Scientist: The target is the toxin HicA from Actinomycetes, possibly just one domain of it: MGNEYQKSLKVLFKKLESEQGARIETRRKGWMIYPPDTSRSAVMIHKTPSDRRAWANMLSELRRSGFTV

The starting binder is a nanobody: QVQLQESGGGLVQAGGSLRLSCAASGSTSSIDRYGWYRQAPGKEREFVAAIDSDGITTYRDSVKGRFTISRDNAKNTVYLQMNSLKPEDTAVYYCAATVRRRGAYESYWGQGTQVTVSS

This is the structural model for those sequences.
């Protein structure tokens, strides 16, 4: 049985890297997403969602850093 | 520490081609990645293409197959060959360079060059 969260992250990460110029670095607890414009904040994505709003909160944070999601 | 100067923009008919150049000066040996970005009036700046120090290229999906990024390390210059241009490619095009610093990135930006594609 696949992890739907992990599958959704893969799709999202490919879009961020391939379409929007992000750099993504692996961290012990997840990933750090660096926008191409470094005047914008990097976004930490955790391997384990903290609650059921985690996906929506992540997208909102990515939008604040200039991503289209 | 890194200065970037774009050239090659202009007015071109739809279906036409342009080649943008970006000359880098300063601490160029520390550059991790060059990129091209564009900004149309009233819109956010958006990614177009990038090339890293290993020569790996990444493209915005809407320009794949039409645009090619390349670099000439001897001249510290990066190029964007733009073919099959469309009116929606009209924008100011910016060159950017990133330098890797202990777990973070610093970006340096050029002044931009206007590309206008008429139908």
């Amino acid at each position: 049985m696949g992890n739907e969260y992990q599958k959704s992250l893969k799709v999202l990460f490919k879009k961020l890297e391939s379409e929007q110029g992000a750099r993504i670095e692996t961290r012990r607890k997840g990933w750090m997403i660096y926008p191409p414009d470094t005047s914008r904040s990097a976004v930490m994505i955790h391997k384990t969602p903290s609650d059921r709003r985690a996906w929506a909160n992540m997208l909102s944070e990515l939008r604040r850093s200039g991503f289209t999601v | 520490q890194v200065q970037l100067q774009e050239s090659g923009g202009g007015l071109v008919q739809a279906g036409g081609s342009l080649r943008l150049s970006c000359a880098a000066s300063g601490s160029t040996s520390s550059i991790d990645r060059y990129g091209w970005y564009r900004q149309a009036p009233g819109k956010e700046r958006e990614f177009v293409a990038a090339i890293d120090s290993d020569g790996i290229t990444t493209y915005r999906d809407s320009v794949k197959g039409r645009f090619t990024i390349s670099r000439d390390n001897a001249k510290n210059t990066v190029y964007l060959q733009m073919n099959s241009l469309k009116p929606e490619d009209t924008a100011v095009y910016y060159c950017a360079a990133t330098v890797r610093r202990r777990g973070a990135y610093e970006s340096y930006w050029g002044q931009g060059t206007q590309v206008t594609v008429s139908s």

How does it sit on the target?

Colleague: All structures and outcomes here are computed predictions, untested by experiment. Numbering runs sequentially along each chain, not by an antibody scheme.

In CDR1, Asp32 forms a salt bridge with target Arg23, while Arg33 lies against that same positive residue and hydrogen-bonds to the backbone of target Gly21. In CDR3, Arg100 pairs with target Glu25, Tyr105 rests on target Arg23 and Tyr34, and Ser107 holds the target loop containing Pro36 and Thr38. CDR2 meets a target helix at Ser18. The framework also takes part, with Tyr37 on target Pro36 and Phe47 across target residues 19 to 21.

Scientist: The first round is p.Ile56Tyr. What happens?

Colleague: Ile56, in CDR2, has no stable contact with the target. The replacement ranks lower, so the starting design remains the incumbent. The variant cannot be placed reliably on the target, which leaves the cause unclear.

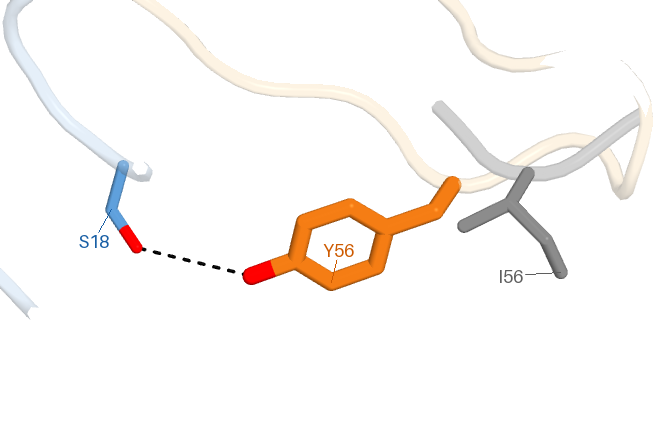
Binder p.Ile56Tyr near target Ser18, with the old side chain gray, the new one orange and the target blue. Each close-up shows one of several predicted models, with close polar atoms joined by dashes; the text counts only contacts that most of the models share.

Scientist: What about p.Glu106Phe?

Colleague: Glu106, in CDR3, only grazes target Thr38. The change is expected to hurt and is dropped. It trades a charge for a bulky hydrophobic ring, but no dependable structure emerges to show why that matters.

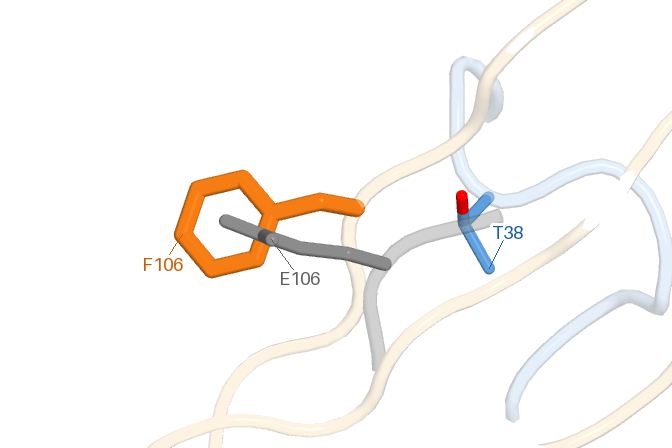
Binder p.Glu106Phe beside target Thr38.

Scientist: And p.Tyr59His/p.Gly103Asp/p.Ser107Leu together?

Colleague: Tyr59 in CDR2 brushes target Ser18. In CDR3, the Gly103 backbone hydrogen-bonds to target Tyr34, and Ser107 bonds to target Pro36 and Thr38. The combination is predicted to bind worse, and its placement is uncertain. Leucine lacks serine's hydroxyl, a plausible cost, though any of the three could be responsible.

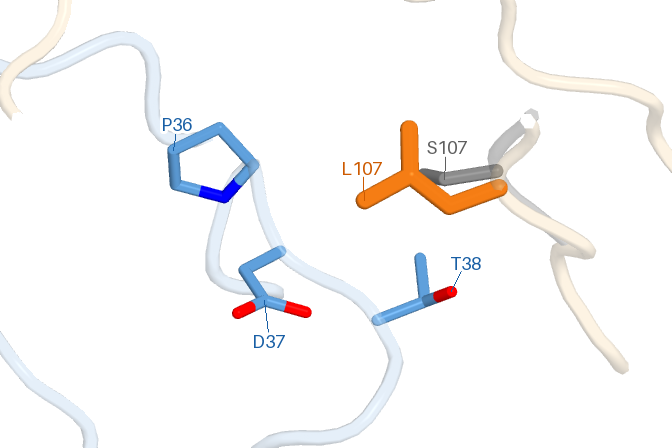
Binder p.Ser107Leu with target Pro36, Asp37 and Thr38.

Scientist: What does p.Asp32Gln do in CDR1?

Colleague: Asp32 makes the salt bridge to target Arg23. The variant ranks about level, and the incumbent stays. Glutamine only skims that arginine, while binder Arg60 gains a backbone-to-backbone hydrogen bond with target Ser18, which may offset the loss.

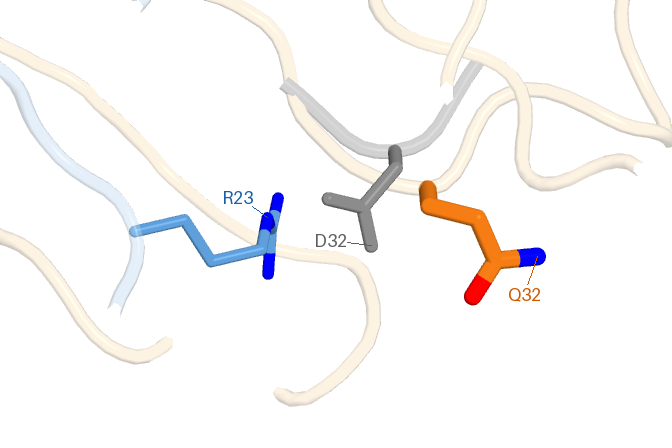
Binder p.Asp32Gln beside target Arg23.

Scientist: How does p.Arg100Lys/p.Glu106Asp/p.Ser107Tyr fare?

Colleague: All lie in CDR3, where Arg100 pairs with target Glu25, Glu106 lightly touches target Thr38, and Ser107 bonds to the target loop. This set is predicted to weaken binding, and gives no trustworthy arrangement. Two replacements keep their charge but shorten their reach, and the third adds bulk; their effects cannot be separated.

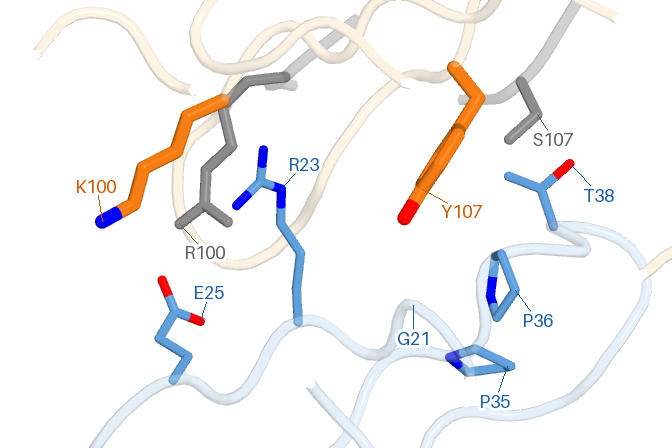
Binder p.Arg100Lys/p.Ser107Tyr with target residues including Arg23, Glu25, Pro36 and Thr38.

Scientist: What comes of p.Asp32Tyr/p.Arg33Phe/p.Thr58Tyr?

Colleague: Asp32 and Arg33 engage target Arg23 and Gly21, and Thr58 in CDR2 rests on target Ser18. The variant ranks lower, with no clear docking. Three aromatic rings may be too much for these polar contacts, but none can be singled out.

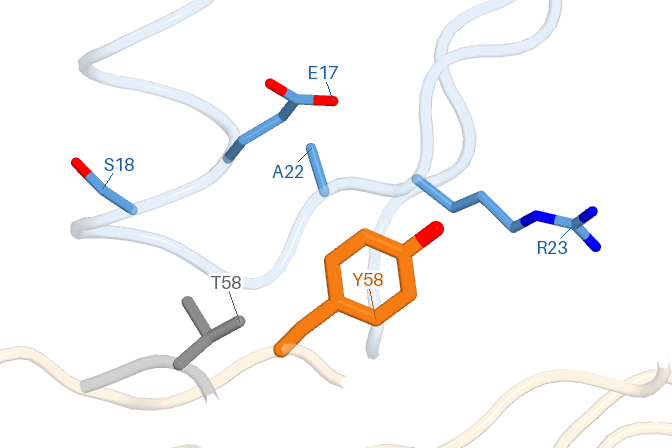
Binder p.Thr58Tyr with target Glu17, Ser18, Ala22 and Arg23.

Scientist: And p.Asp52Gln?

Colleague: Asp52, in CDR2, makes only glancing contact with target Arg23. The replacement is predicted to strengthen binding and becomes the incumbent. Gln52 touches that arginine just as lightly, but other contacts shift. Binder Phe47 gains a backbone hydrogen bond with target Glu19, Ser107 bonds further to target Thr38, and Gly103 loses its bond to target Tyr34. The benefit seems indirect, perhaps a change in how the nanobody settles.

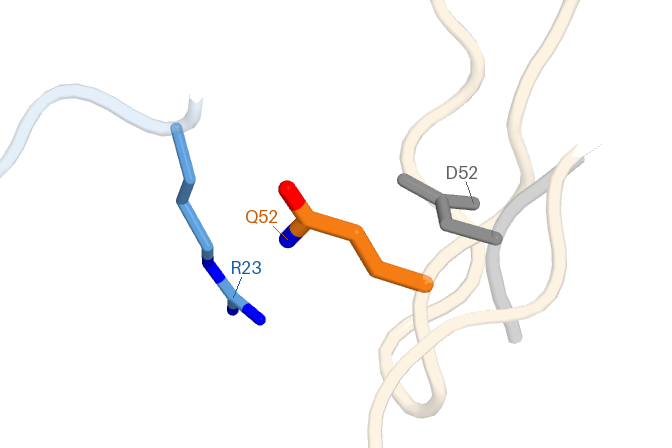
Binder p.Asp52Gln beside target Arg23.

Scientist: With Gln52 in place, what about p.Asp32Ser?

Colleague: Asp32 still pairs with target Arg23. This is predicted to be severely damaging, so aspartate stays. No reliable complex emerges. Possibly this version of the interface has too little support elsewhere to spare the charge pair.

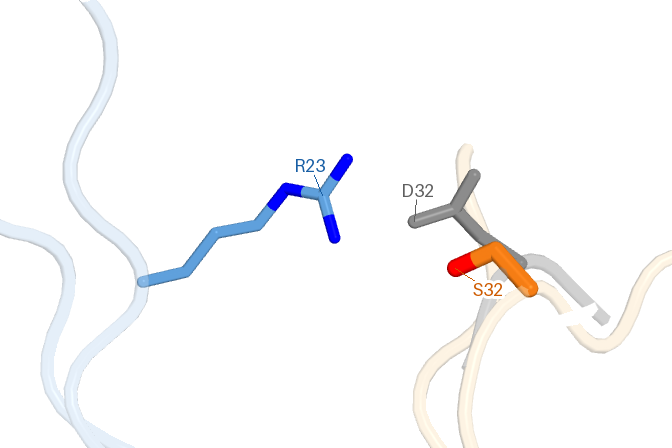
Binder p.Asp32Ser beside target Arg23.

Scientist: How does p.Ile56Tyr do on this incumbent?

Colleague: Ile56 again has no lasting partner on the target. The variant is predicted to bind worse and is set aside. Tyrosine finds no partner either, while binder Ser107 loses its bond to the target Thr38 backbone and framework Trp109 comes off target Pro36. That looser hold on the loop may explain the drop.

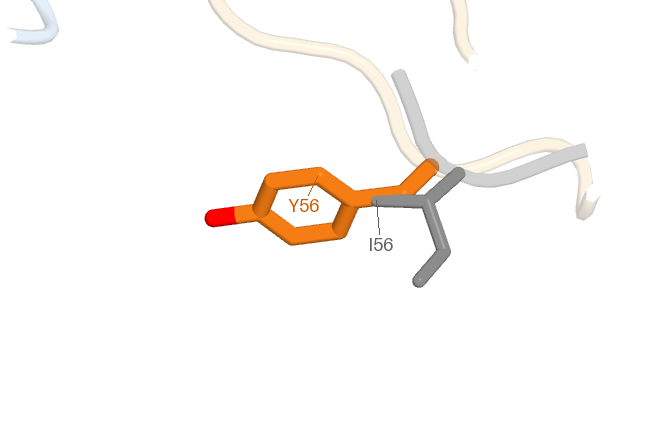
Binder p.Ile56Tyr, with no target residue close enough to draw.

Scientist: What about p.Ile56Tyr/p.Thr58Val/p.Ala104Gly?

Colleague: Neither Ile56 nor Ala104 in CDR3 holds a steady contact, and Thr58 now just grazes target Glu17. The trio ranks higher, and all three are carried forward. Tyr56 lies against target Glu17 and hydrogen-bonds to it, while Val58 sits on target Glu17 and Ser18. Gly104 brushes target Tyr34 and Tyr105 settles against target Glu25, although Ser107 gives up its extra bonds to target Thr38. Since tyrosine alone ranks lower, it probably needs one or both companions to reach the helix.

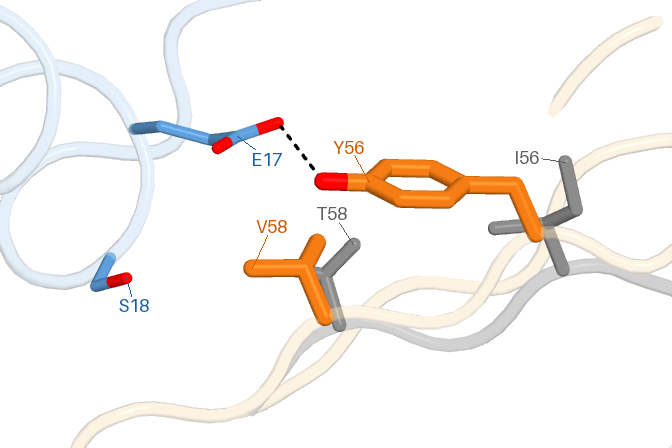
Binder p.Ile56Tyr/p.Thr58Val with target Glu17 and Ser18.

Scientist: And p.Asp32Ser in this setting?

Colleague: Asp32 has kept its salt bridge to target Arg23. The replacement is predicted to be tolerated, with no real gain, so the incumbent stands. Serine hydrogen-bonds to that arginine, and binder Arg33 moves against it too. The added CDR2 contacts may make the charge pair less necessary than before.

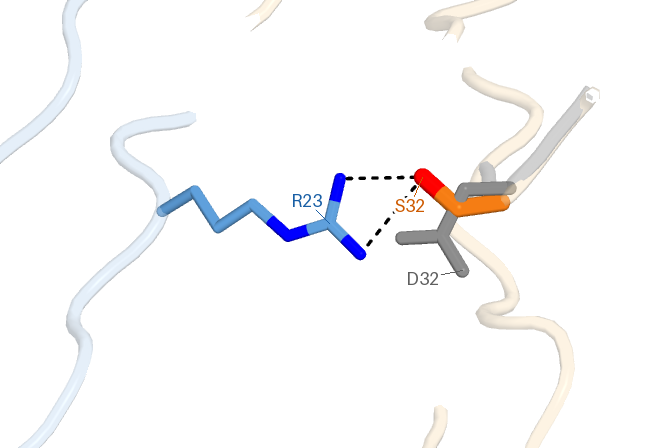
Binder p.Asp32Ser with target Arg23.

Scientist: What happens with p.Arg33Leu/p.Tyr56Ile/p.Ser107Asn?

Colleague: Arg33 bonds to the target Gly21 backbone, Tyr56 to target Glu17, and Ser107 to the target loop. This round is expected to hurt badly. The variant has no convincing position, perhaps because three separate attachment points change at once.

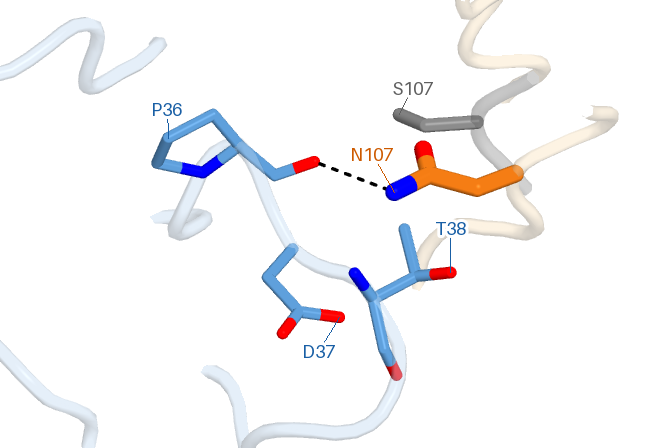
Binder p.Ser107Asn with target Pro36, Asp37 and Thr38.

Scientist: And p.Arg33Trp by itself?

Colleague: Arg33 supplies that hydrogen bond from CDR1 to target Gly21. The variant ranks far lower and cannot be docked with confidence. A rigid indole probably cannot imitate the way a long, flexible arginine reaches a backbone carbonyl.

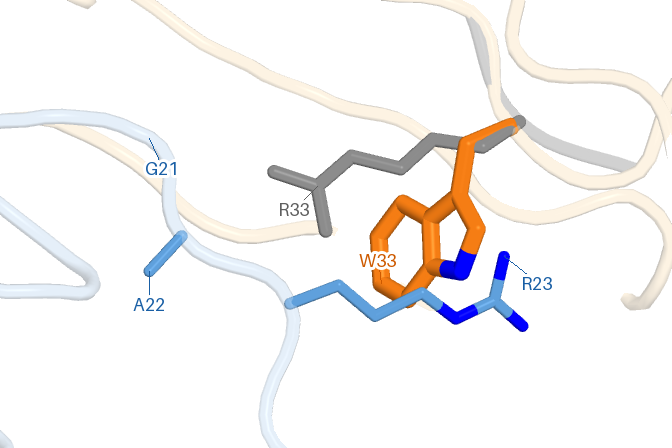
Binder p.Arg33Trp, laid onto the earlier design's pose, with target Gly21, Ala22 and Arg23.

Scientist: How about p.Tyr56His/p.Val58Asn/p.Ser107His?

Colleague: Tyr56 and Val58 cover the target helix at Glu17 and Ser18, and Ser107 bonds to target Pro36 and Thr38. Predicted binding is much weaker, and the geometry is unresolved. Disturbing the helix and loop contacts together is a likely cause, though each replacement's share is unknown.

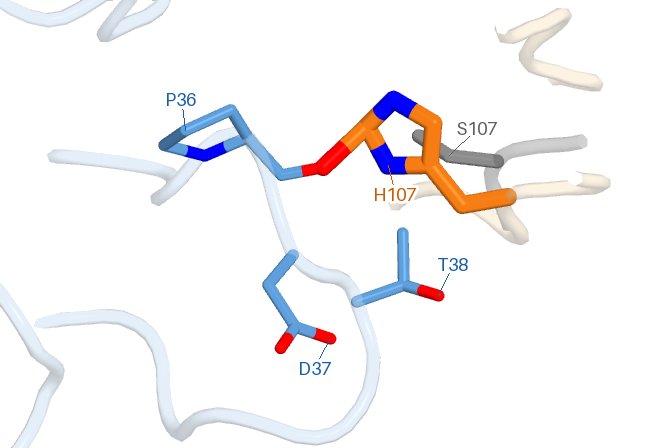
Binder p.Ser107His with target Pro36, Asp37 and Thr38.

Scientist: What does the reversal p.Gln52Asp do?

Colleague: Gln52 hardly touches target Arg23. Restoring aspartate is predicted to weaken binding greatly, so glutamine stays. Asp52 does form a salt bridge with that arginine, but Tyr56 loses its hold on target Glu17. Like charges also draw close: binder Arg33 to target Arg23, and binder Asp61 to target Glu19. The new bridge seems to come with a poorer fit overall.

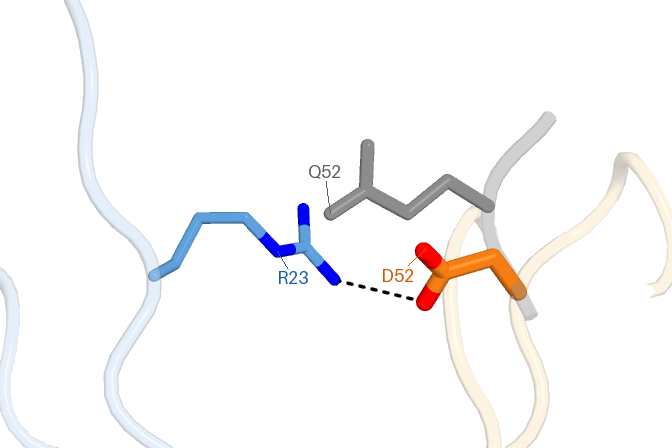
Binder p.Gln52Asp beside target Arg23.

Scientist: And p.Ser29Phe?

Colleague: Ser29, in CDR1, has no consistent contact with the target. The replacement is expected to help and joins the incumbent. Phenylalanine has no such contact either, so the interface does not explain the gain.

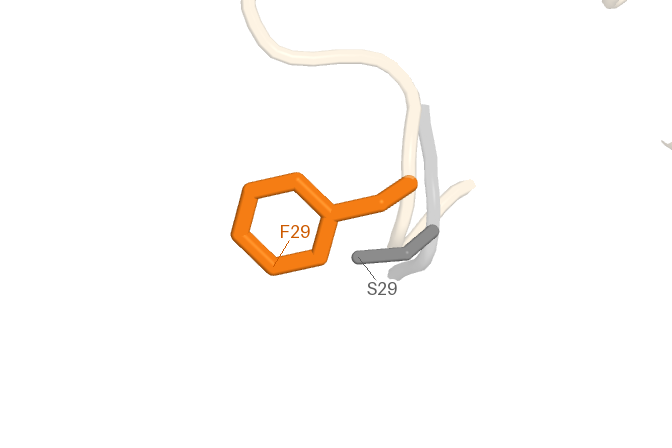
Binder p.Ser29Phe, with no target residue near enough to show.

Scientist: What about p.Tyr56Ile alone?

Colleague: Tyr56 leans on target Glu17 and hydrogen-bonds to it. The reversal ranks lower, so tyrosine is kept. Isoleucine makes no stable contact, binder Val58 slips off target Glu17, and binder Arg33 nears the like-charged target Arg23. This suggests that tyrosine's length and hydroxyl do contribute in this setting.

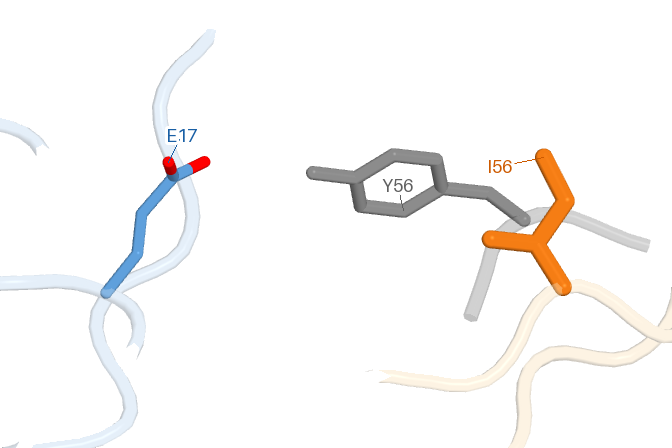
Binder p.Tyr56Ile near target Glu17.

Scientist: Which design comes out best overall?

Colleague: The one carrying p.Ser29Phe/p.Asp52Gln/p.Ile56Tyr/p.Thr58Val/p.Ala104Gly. It ranks far above the start, and its interface is predicted with moderate confidence.

Its sequence is: QVQLQESGGGLVQAGGSLRLSCAASGSTFSIDRYGWYRQAPGKEREFVAAIQSDGYTVYRDSVKGRFTISRDNAKNTVYLQMNSLKPEDTAVYYCAATVRRRGGYESYWGQGTQVTVSS

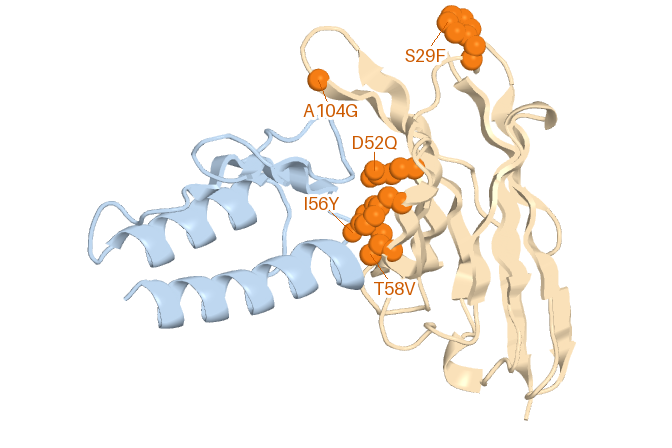
The whole final complex, with the target pale blue, the binder pale orange and side chains that differ from the start as orange spheres.

Scientist: So what does this target want from a binder?

Colleague: The predictions favor holding its helix, strands and loop together. At the helix, they favor binder Tyr56 and Val58 over target Glu17 and Ser18, with the tyrosine helping only where Val58 and Gly104 accompany it. On the strands, the aromatic binder Tyr105 spans target Arg23, Glu25 and Tyr34, though it is never varied. At the loop, the small, polar binder Ser107 bonds to target Pro36 and Thr38, while framework Tyr37 and Trp109 press on the proline.

They also favor arginine at binder position 33, reaching the target Gly21 backbone, and neutral glutamine over aspartate at 52. Binder Asp32 is the safer partner for target Arg23, although its importance depends on the surroundings, and Phe29 is preferred for no visible reason.

They discourage tryptophan at binder position 33 and phenylalanine at 106. Larger residues at 107 are suspect, but appear only alongside other replacements. Finally, they argue against adding a salt bridge when it costs contact with the helix and brings like charges together.